Target, the large ribosomal subunit protein uL23 from Candidatus Roizmanbacteria: MKINEVVLSPVLTEKATLLAKNKVYMFYVNPRSDKNKIKQVLEKIYAVKISSVRTMNRIGKVKRVGRSMKMKQLPNQKIAYVKVSTGKIDLFPQA

Starting antibody Fv: VH: EVQLVESGGGLVKPGGSLKLSCAASGFDFSMYVMSWVRQTPEKRLEWVAMIAVGSSQKYYPDSVKGRFTISRDNAKNTLYLQMSSLRSEDTAMYYCARDDVLVGFDYWGQGTLVTVSS VL: DIQMTQSPASQSASLGESVTITCLASQTISDDLAWYQQKPGKSPQLLIYAADKLDDGVPSRFSGSGSGTKFSFKISSLQAEDFVSYYCQQYDVRSSTFGGGTKLEIK

Computed backbone of the complex, before any changes:
């Protein structure tokens, strides 16, 4: 419904930075969001045109939390890969 | 709690300049489109500037294009409106608004009054 | 630009009655249409978005409807605090525009 229920944050890894050179941008998105809504939100907030959206689900890994604590599955993540056809997304909008 | 607080309004003569500020808190400012909306003495609401996420793209209606410049400083969580060549018809209460592009302007500041008169 | 023609400009009504306010767009738009309430001396507050969706915390006596060029906003069972001003806004295109407003007055 609101933008923070569709797009959560940009992915700012080294991989994401390399992809951005070819106008492919990575975003964490709400697992229940669909490609059309993701495209709509990103086009509106960045004022760009997006030619394609691909999503992948990254299943949360089971990790040891704390010292000898119980194993816990981390939350699943959904990542969108978006190809921008017009405009450019500035992943680092710092002054 | 989302808060937007405008400042910088005042009385100016026609042809003058004024810079408005809007201090934002309670949300991730850098991830939101921000707008300025004014309300005239006749109570009409007019959008006057919008700045996209990423700060590079700015939009204005023809009535203020070339005279107003919107900008933002994400490190300071501050939105700005630089107004120049002011006219009497620019007299209005100026509101800072958060633009959730799926729902419109979901949070507004209290406004800052700009009066342009001889 | 898309012009929004809001009617009526003013409306008198009694407590407990229902009123309907209309906005006409100069061209077909999506359902990206919002309604705002503005109390005297205060900034506008969002009530309805996407033509018919209530924002969080908005009483159910408020409702919206419409599509294309004609949009309606209804208040059922008017309360004393409802006798204030209301505005529509299209946010379908970047050059957003507002209706001229409706002042609701107690009869």
């Amino acid at each position: 419904m609101k933008i923070n229920e569709v797009v959560l944050s940009p992915v700012l890894t080294e991989k994401a930075t390399l992809l951005a050179k070819n106008k492919v941008y990575m975003f964490y998105v709400n697992p229940r969001s669909d490609k059309n809504k993701i495209k709509q939100v990103l086009e509106k907030i960045y004022a760009v045109k997006i030619s394609s959206v691909r999503t992948m689900n990254r299943i949360g890994k089971v990790k040891r939390v704390g010292r000898s604590m119980k194993m816990k599955q981390l939350p699943n993540q959904k990542i969108a890969y978006v190809k921008v056809s017009t405009g450019k997304i500035d992943l680092f909008p710092q002054a | 709690e989302v808060q937007l607080v405008e400042s910088g309004g005042g009385l100016v003569k026609p042809g003058g300049s004024l810079k408005l500020s809007c201090a934002a808190s309670g949300f991730d400012f850098s991830m939101y489109v921000m707008s300025w909306v004014r309300q005239t003495p006749e109570k009409r609401l007019e959008w006057v500037a919008m700045i996209a996420v990423g700060s590079s793209q700015k939009y204005y209606p023809d009535s203020v294009k070339g005279r107003f410049t919107i900008s933002r400083d994400n490190a300071k969580n501050t939105l700005y409106l630089q107004m120049s060549s002011l006219r009497s018809e620019d007299t209005a209460m100026y509101y800072c608004a958060r633009d959730d592009v799926l729902v419109g302007f979901d949070y507004w500041g209290q406004g800052t009054l700009v009066t342009v008169s001889s | 630009d898309i012009q929004m023609t809001q009617s009526p400009a003013s409306q008198s009504a009694s407590l407990g009655e229902s009123v309907t306010i209309t906005c006409l767009a100069s061209q077909t738009i999506s359902d990206d249409l919002a309604w705002y309430q503005q109390k005297p001396g205060k900034s506008p507050q969002l009530l309805i978005y996407a033509a018919d969706k209530l924002d969080d915390g908005v009483p159910s006596r408020f409702s919206g409807s419409g599509s294309g060029t004609k949009f309606s906003f209804k208040i059922s069972s008017l309360q004393a605090e409802d006798f204030v001003s209301y505005y529509c806004q299209q946010y379908d295109v970047r050059s957003s525009t507002f209706g001229g407003g409706t002042k609701l007055e107690i009869k």

The site combined the target's N-terminal Met1, Lys2 and Ile3, a helix carrying Val41, Lys44, Ile45 and Tyr46, the adjoining Ala47, and a strand around Pro10. Heavy-chain CDR-H3 lay against the N-terminus and helix, CDR-H2 met the helix's end, and CDR-H1 reached Pro10, while light-chain aspartates paired with both lysines. Residues are numbered sequentially along each chain.

All structures and outcomes here came from computed predictions of the interface, not from measurements.

## Design 1: Heavy-chain D28T and V33P

In CDR-H1, Asp28 had no lasting contact with the target, while Val33 rested against target Ile45. The design ranked far worse, and the starting antibody remained the working design. No reliable complex emerged. Proline removes a backbone NH and may have distorted the loop, though the edits were not separated.

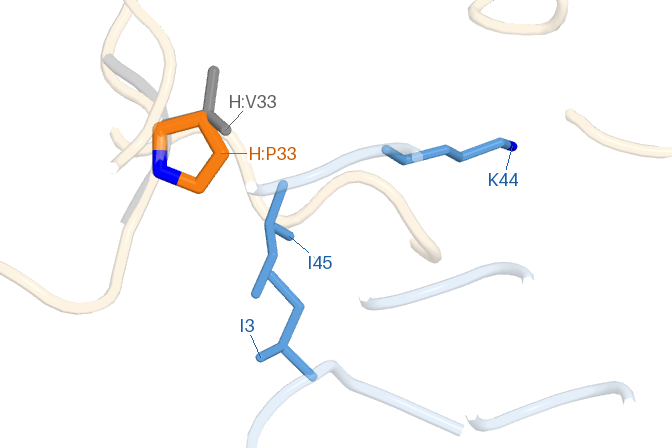
Heavy-chain V33P near target Ile3, Lys44 and Ile45, with the old side chain gray, the new one orange and target residues blue. Each close-up shows one of several predicted models, with close polar atoms joined by dashes; the text counts only contacts that most of the models share.

## Design 2: Heavy-chain V103A

Val103 in CDR-H3 touched target Lys2. Trimming it was predicted to improve binding, and this became the working design. Alanine kept the contact, and heavy-chain Gly54 gained a backbone hydrogen bond to target Asp90. The smaller side chain may have let the antibody settle more comfortably.

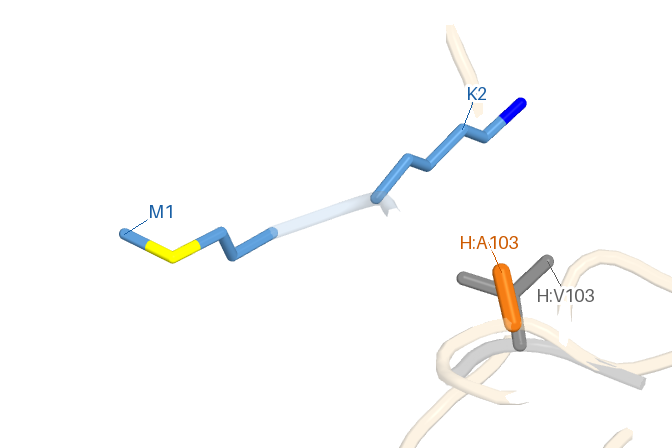
Heavy-chain V103A beside target Met1 and Lys2.

## Design 3: Heavy-chain D100I

Asp100 in CDR-H3 lay against target Lys2 and Ile3 and hydrogen-bonded to the Ile3 backbone. Predicted affinity fell sharply, so the edit was dropped. The antibody could not be placed reliably, probably because isoleucine cannot accept that hydrogen bond or complement the nearby lysine's charge.

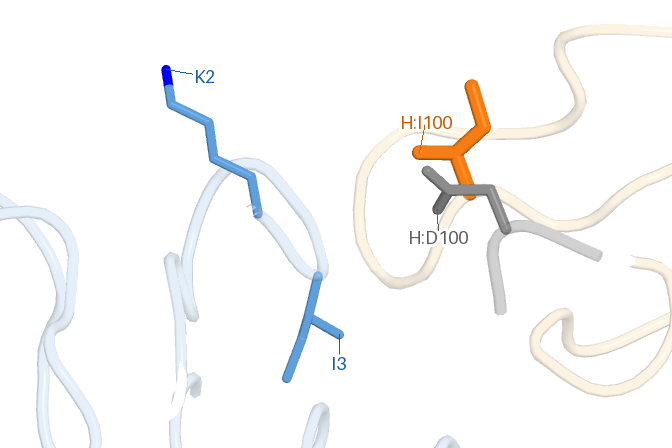
Heavy-chain D100I beside target Lys2 and Ile3.

## Design 4: Heavy-chain L102Y, light-chain Y49N and D55E

Heavy-chain Leu102 contacted target Met1, Lys2, Ile3 and Val41. Light-chain Tyr49, a framework residue, hydrogen-bonded to the target's Met1 backbone, and light-chain Asp55 formed a salt bridge with its Lys2. The combination was computed to be highly unfavorable and was discarded. No dependable structure resulted. Every edit altered a partner of the target's N-terminus, so any could have been responsible.

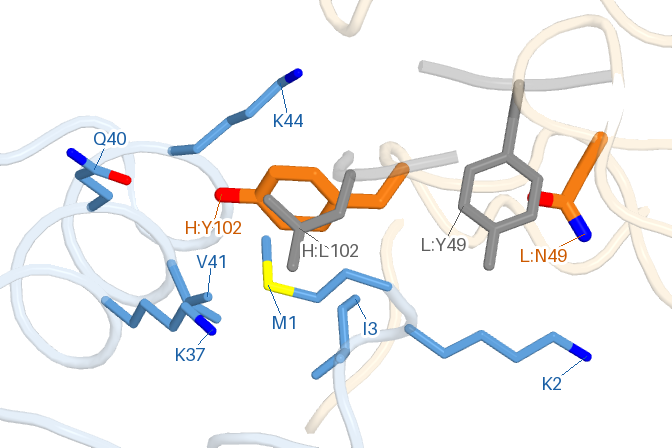
Heavy-chain L102Y and light-chain Y49N around target Met1, Lys2, Ile3 and Val41.

## Design 5: Light-chain D32E

Asp32 in CDR-L1 formed a salt bridge with target Lys44. Lengthening it left the ranking about level, and the working design kept aspartate. Glutamate preserved the bridge and added a hydrogen bond to target Gln40, while the heavy-chain Gly54 bond disappeared. Gain and loss may have cancelled.

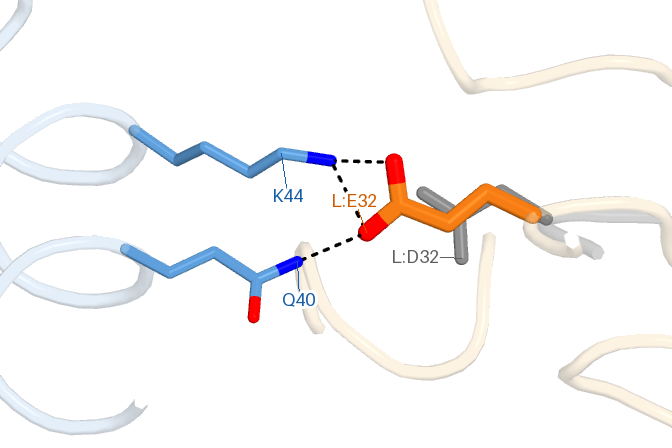
Light-chain D32E near target Gln40 and Lys44.

## Design 6: Heavy-chain Y32F, light-chain Y49F

Each edit removed a hydroxyl, from heavy-chain Tyr32 against target Ile3 and from light-chain Tyr49, bonded to the target's Met1 backbone. The design underperformed badly in silico and was set aside. The antibody moved on the target and lost its Gly54 bond. Phe32 no longer held a contact, and Phe49 leaned on target Met1 and Lys2 without a hydrogen bond. One or both hydroxyls probably helped position the antibody.

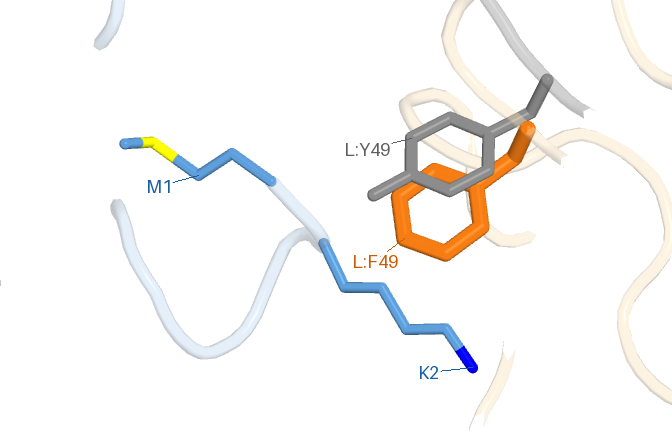
Light-chain Y49F beside target Met1 and Lys2.

## Design 7: Heavy-chain Y32F and V53T, light-chain Y49W

Heavy-chain Val53 in CDR-H2 touched target Ile45 and Tyr46, with a backbone hydrogen bond to Ile45. The two tyrosines again met target Ile3 and Met1. These edits were predicted to impair binding severely, and none was kept. The modelled placement was too uncertain to interpret, but removing the same hydroxyls again offered a plausible cause.

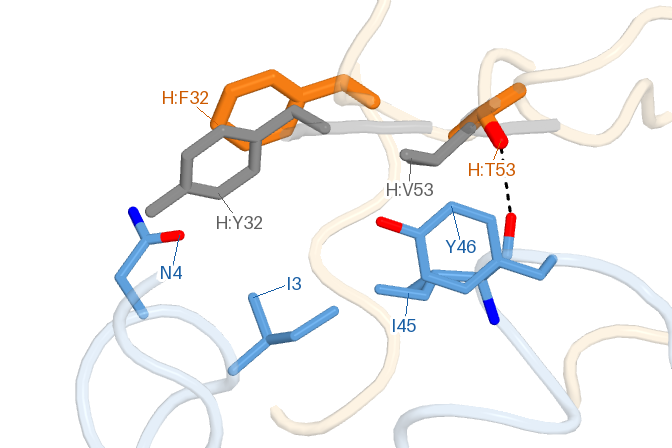
Heavy-chain V53T and Y32F near target Ile3, Ile45 and Tyr46.

## Design 8: Heavy-chain V53I and V101L, light-chain D32N

Heavy-chain Val53 lay against target Ile45 and Tyr46, heavy-chain Val101 against Lys44 and Ile45, and light-chain Asp32 paired with Lys44. The design ranked far below the working design and was dropped. It gave no trustworthy complex. Larger side chains may have crowded the helix just as a complementary charge was removed.

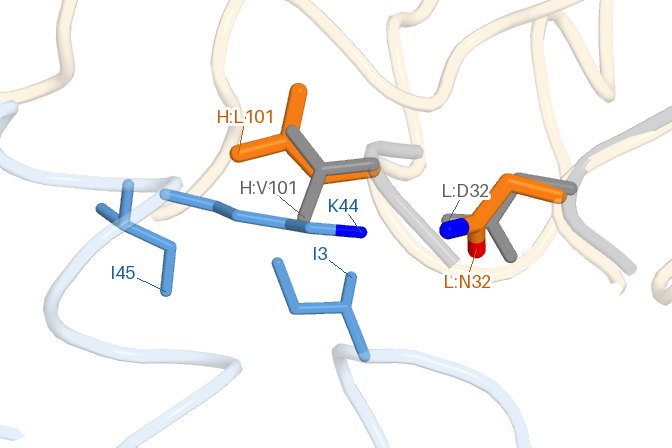
Heavy-chain V101L and light-chain D32N near target Lys44 and Ile45.

## Design 9: Heavy-chain L102I

This edit moved the branch point of Leu102, which touched target Met1, Lys2, Ile3 and Val41. Predicted affinity fell, so leucine stayed. Isoleucine lost target Ile3 while keeping the other neighbors, and the heavy-chain Gly54 bond vanished. Since the two residues are isomers, shape apparently mattered here beyond hydrophobicity.

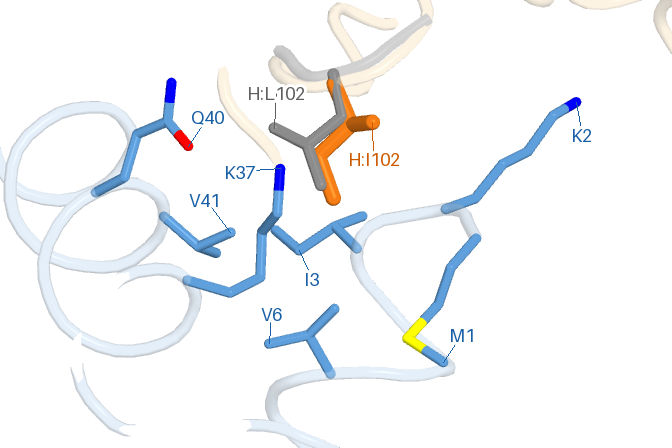
Heavy-chain L102I among target Met1, Lys2, Ile3 and Val41.

## Design 10: Heavy-chain A52K, V53A and Q57N

In CDR-H2, Ala52 only grazed target Ile45, Tyr46 and Ala47. Val53 met target Ile45 and Tyr46, and Gln57 touched target Ala47. Together the edits outperformed the working design in silico, and all were carried forward.

Lys52 hydrogen-bonded to the target's Lys44 backbone and lay along Ile45 and Ala47. Ala53 retained the backbone bond to target Ile45 and the Tyr46 contact, and Asn57 still met Ala47. Heavy-chain Met31 gained target Val7 and Phe27, and light-chain Val93 reached target Lys44, although the Gly54 bond was lost. Lysine can suit the exposed carbonyls at a helix's end, but this design could not assign individual credit.

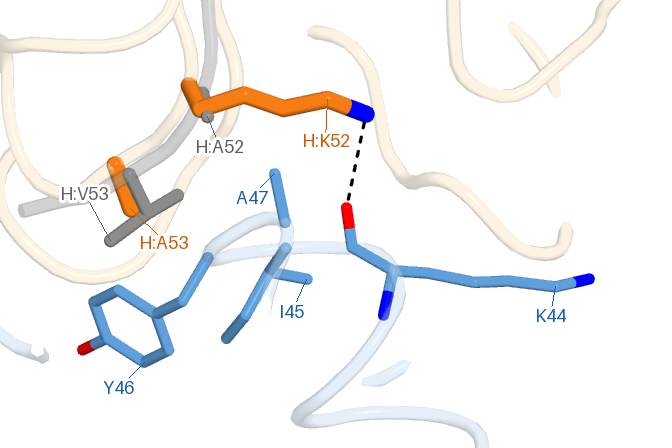
Heavy-chain A52K and V53A beside target Lys44, Ile45, Tyr46 and Ala47.

## Design 11: Heavy-chain V101E, L102I and D106I

In CDR-H3, Val101 touched target Lys44 and Ile45, Leu102 met the N-terminus and Val41, and Asp106 formed a salt bridge with target Lys2. The set was computed to be strongly unfavorable and was rejected. No convincing arrangement emerged. Putting a charge against target Ile45 and removing a partner of Lys2 may have compounded the cost of L102I.

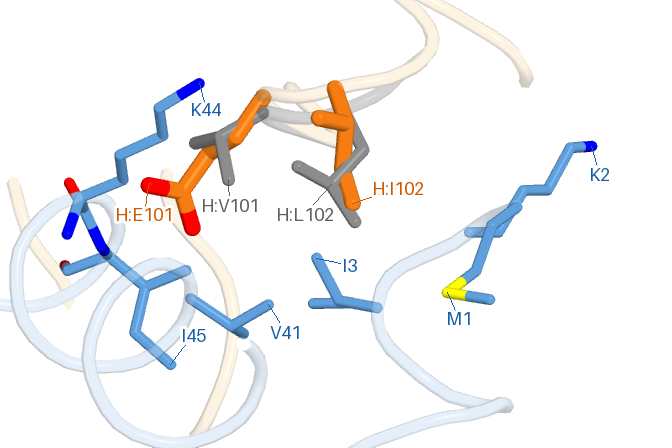
Heavy-chain L102I and V101E laid onto the earlier design's pose, near target Ile3, Val41, Lys44 and Ile45.

## Design 12: Heavy-chain M31K, N57W and D106Q

Met31 nestled against target Val7, Pro10 and Phe27, Asn57 touched target Ala47, and Asp106 paired with target Lys2. Predicted affinity dropped steeply, and the working design stood. The complex could not be modelled reliably. Possible causes were a charge on a hydrophobic patch, tryptophan's bulk and the removal of the aspartate.

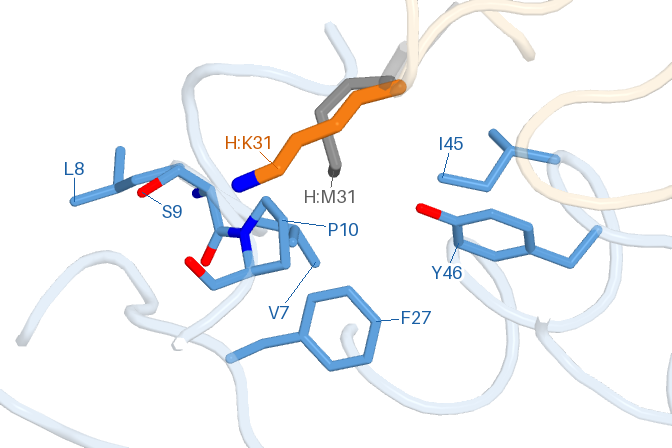
Heavy-chain M31K laid onto the earlier design's pose, near target Val7, Pro10 and Phe27.

## Design 13: Light-chain V93T

Val93 in CDR-L3 touched target Lys44. Its polar look-alike was computed to be roughly neutral and was not adopted. Threonine made no persistent contact, suggesting that valine's had contributed little.

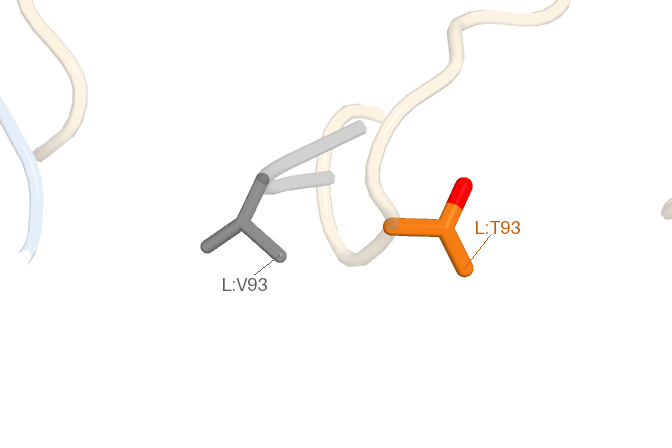
Light-chain V93T, with the old binder laid onto the new pose and no target residue close enough to draw.

## Design 14: Heavy-chain D28T and F105Y

Asp28 now brushed target Ser9 and Pro10, while Phe105 in CDR-H3 had no regular target contact. The pair ranked better and entered the working design. Thr28 lightly touched target Leu8 as well, and Tyr105 still made no lasting contact. These contacts did not explain the gain or reveal which edit supplied it. Threonine's acceptance here did make V33P the likelier culprit in Design 1.

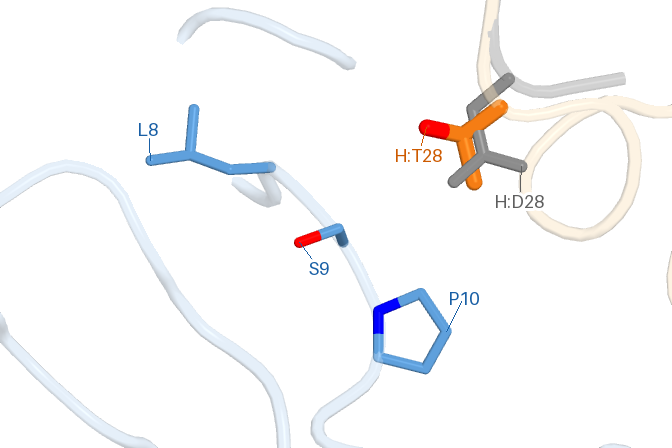
Heavy-chain D28T near target Leu8, Ser9 and Pro10.

## Design 15: Heavy-chain A53V

Ala53 touched target Tyr46 and shared a backbone hydrogen bond with target Ile45. Restoring the original valine was predicted to impair binding, so alanine remained.

Valine kept both interactions and added contact with target Ile45. Heavy-chain Asn57 bonded to the target's Tyr46 backbone, heavy-chain Leu102 regained target Val41, and light-chain Asp32 recovered its salt bridge. However, heavy-chain Ser30 lost its hydrogen bond to target Tyr46, and Met31 lost target Val7 and Phe27. In this setting, a small residue at position 53 apparently let CDR-H1 sit closer.

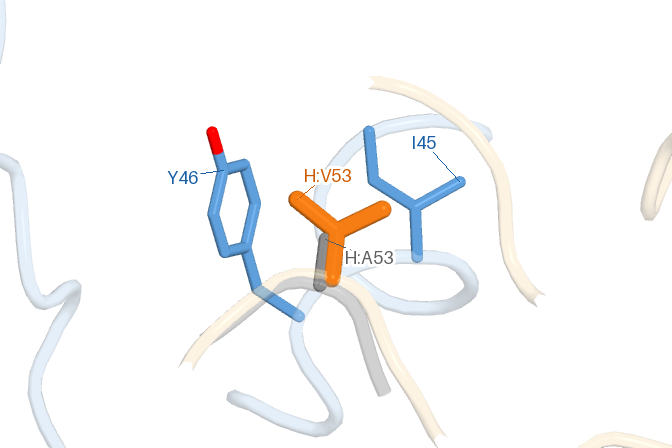
Heavy-chain A53V beside target Ile45 and Tyr46.

## Design 16: Heavy-chain Y32R and G54A

Tyr32 rested on target Ile3, and Gly54 skimmed target Ile45, Tyr46 and Asp90. The design underperformed in silico and went no further. Arg32 only brushed target Ile3 and Asn4, while Ala54 met Tyr46. Heavy-chain Met31 gained target Leu8, but Ser30 lost its hydrogen bond. Either the missing ring or the added methyl could have disturbed the fit.

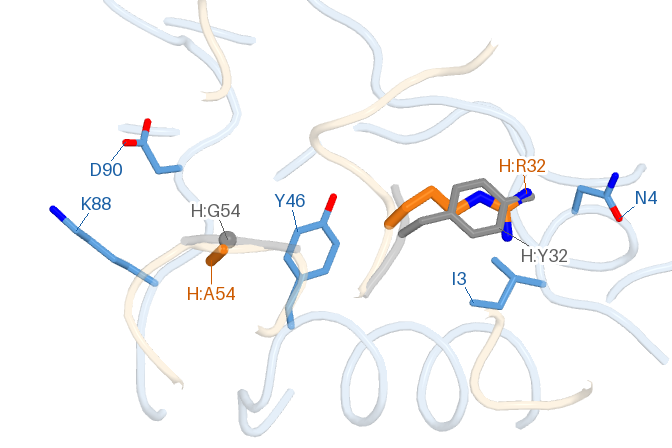
Heavy-chain G54A and Y32R near target Ile3, Asn4, Tyr46 and Asp90.

## Design 17: Light-chain D32E

In the current working design, Asp32 scarcely reached target Lys44. Predicted affinity was essentially unchanged with glutamate, and aspartate was retained. The longer side chain restored the salt bridge, but such pairs often yield little at a solvent-exposed edge, which may have applied here.

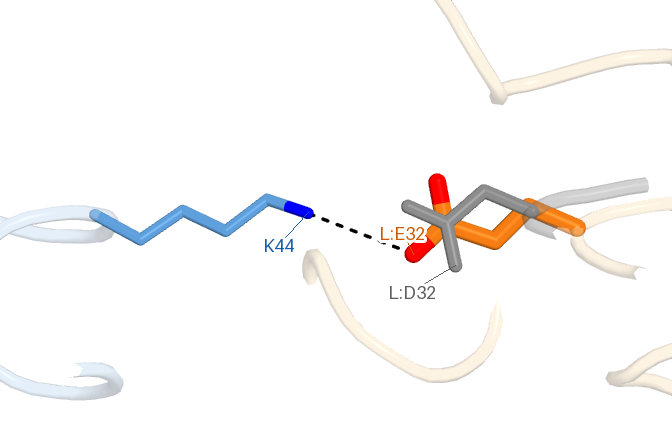
Light-chain D32E beside target Lys44.

## Design 18: Heavy-chain K52I and L102R, light-chain V93I

Heavy-chain Lys52 bonded to the target's Lys44 backbone and lay along Ile45, Tyr46 and Ala47. Heavy-chain Leu102 covered target Met1, Lys2 and Ile3, and light-chain Val93 touched target Lys44. The design ranked much worse and was discarded.

Ile52 kept only target Tyr46 and Ala47, Arg102 made merely glancing contacts, and Ile93 held none. Heavy-chain Met31 traded target Phe27 for Leu8, Asn57 left target Ala47, and light-chain Tyr49 lost its hydrogen bond. The heavy-chain edits probably loosened the hold on both helix and N-terminus.

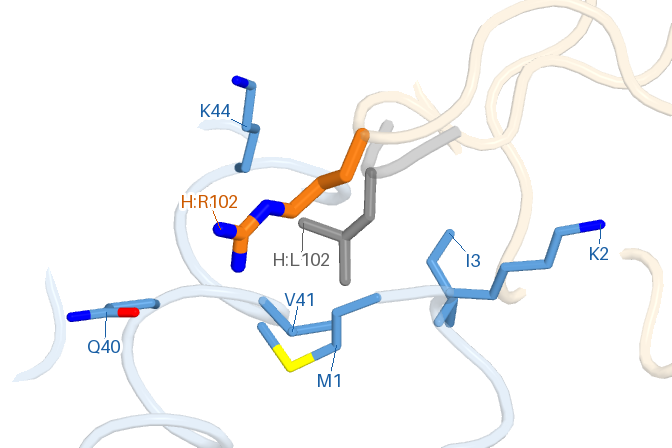
Heavy-chain L102R near target Met1, Lys2, Ile3, Val41 and Lys44.

## The final design

Design 14 was the best overall, ranking far better than the start with a confidently predicted interface. It carried heavy-chain D28T, A52K, V53A, Q57N, V103A and F105Y, with the light chain unchanged.

Final sequence: VH: EVQLVESGGGLVKPGGSLKLSCAASGFTFSMYVMSWVRQTPEKRLEWVAMIKAGSSNKYYPDSVKGRFTISRDNAKNTLYLQMSSLRSEDTAMYYCARDDVLAGYDYWGQGTLVTVSS VL: DIQMTQSPASQSASLGESVTITCLASQTISDDLAWYQQKPGKSPQLLIYAADKLDDGVPSRFSGSGSGTKFSFKISSLQAEDFVSYYCQQYDVRSSTFGGGTKLEIK

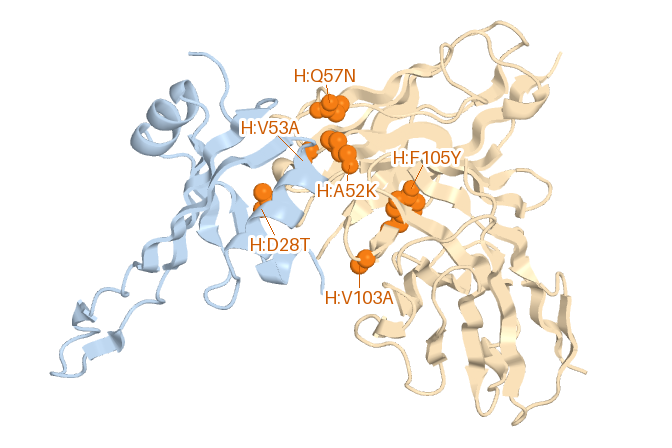
The final complex, with the target pale blue, the antibody pale orange and side chains that differ from the start as orange spheres.

At the target's N-terminus, the predictions favored precise polar partners around a hydrophobic center. Heavy-chain Asp100 and light-chain Tyr49 bonded to the backbone, while heavy-chain Asp106 and light-chain Asp55 paired with target Lys2. Heavy-chain Leu102 and Tyr32 covered target Ile3, with a small alanine at 103. Single edits supported the choices at 100, 102 and 103, while evidence for the others came from combinations.

At the helix, the predictions favored heavy-chain Lys52 reaching the backbone, a small Ala53 beside it, and compact Val33 and Val101 against target Ile45. Heavy-chain Met31 suited the hydrophobic patch around target Pro10 and Phe27. Edits that only adjusted light-chain contact with target Lys44 made little difference.

The predictions argued against removing the aspartates around target Lys2 or the tyrosine hydroxyls near the N-terminus, adding bulk at heavy-chain position 53, reshaping Leu102, or placing charges on the hydrophobic contacts.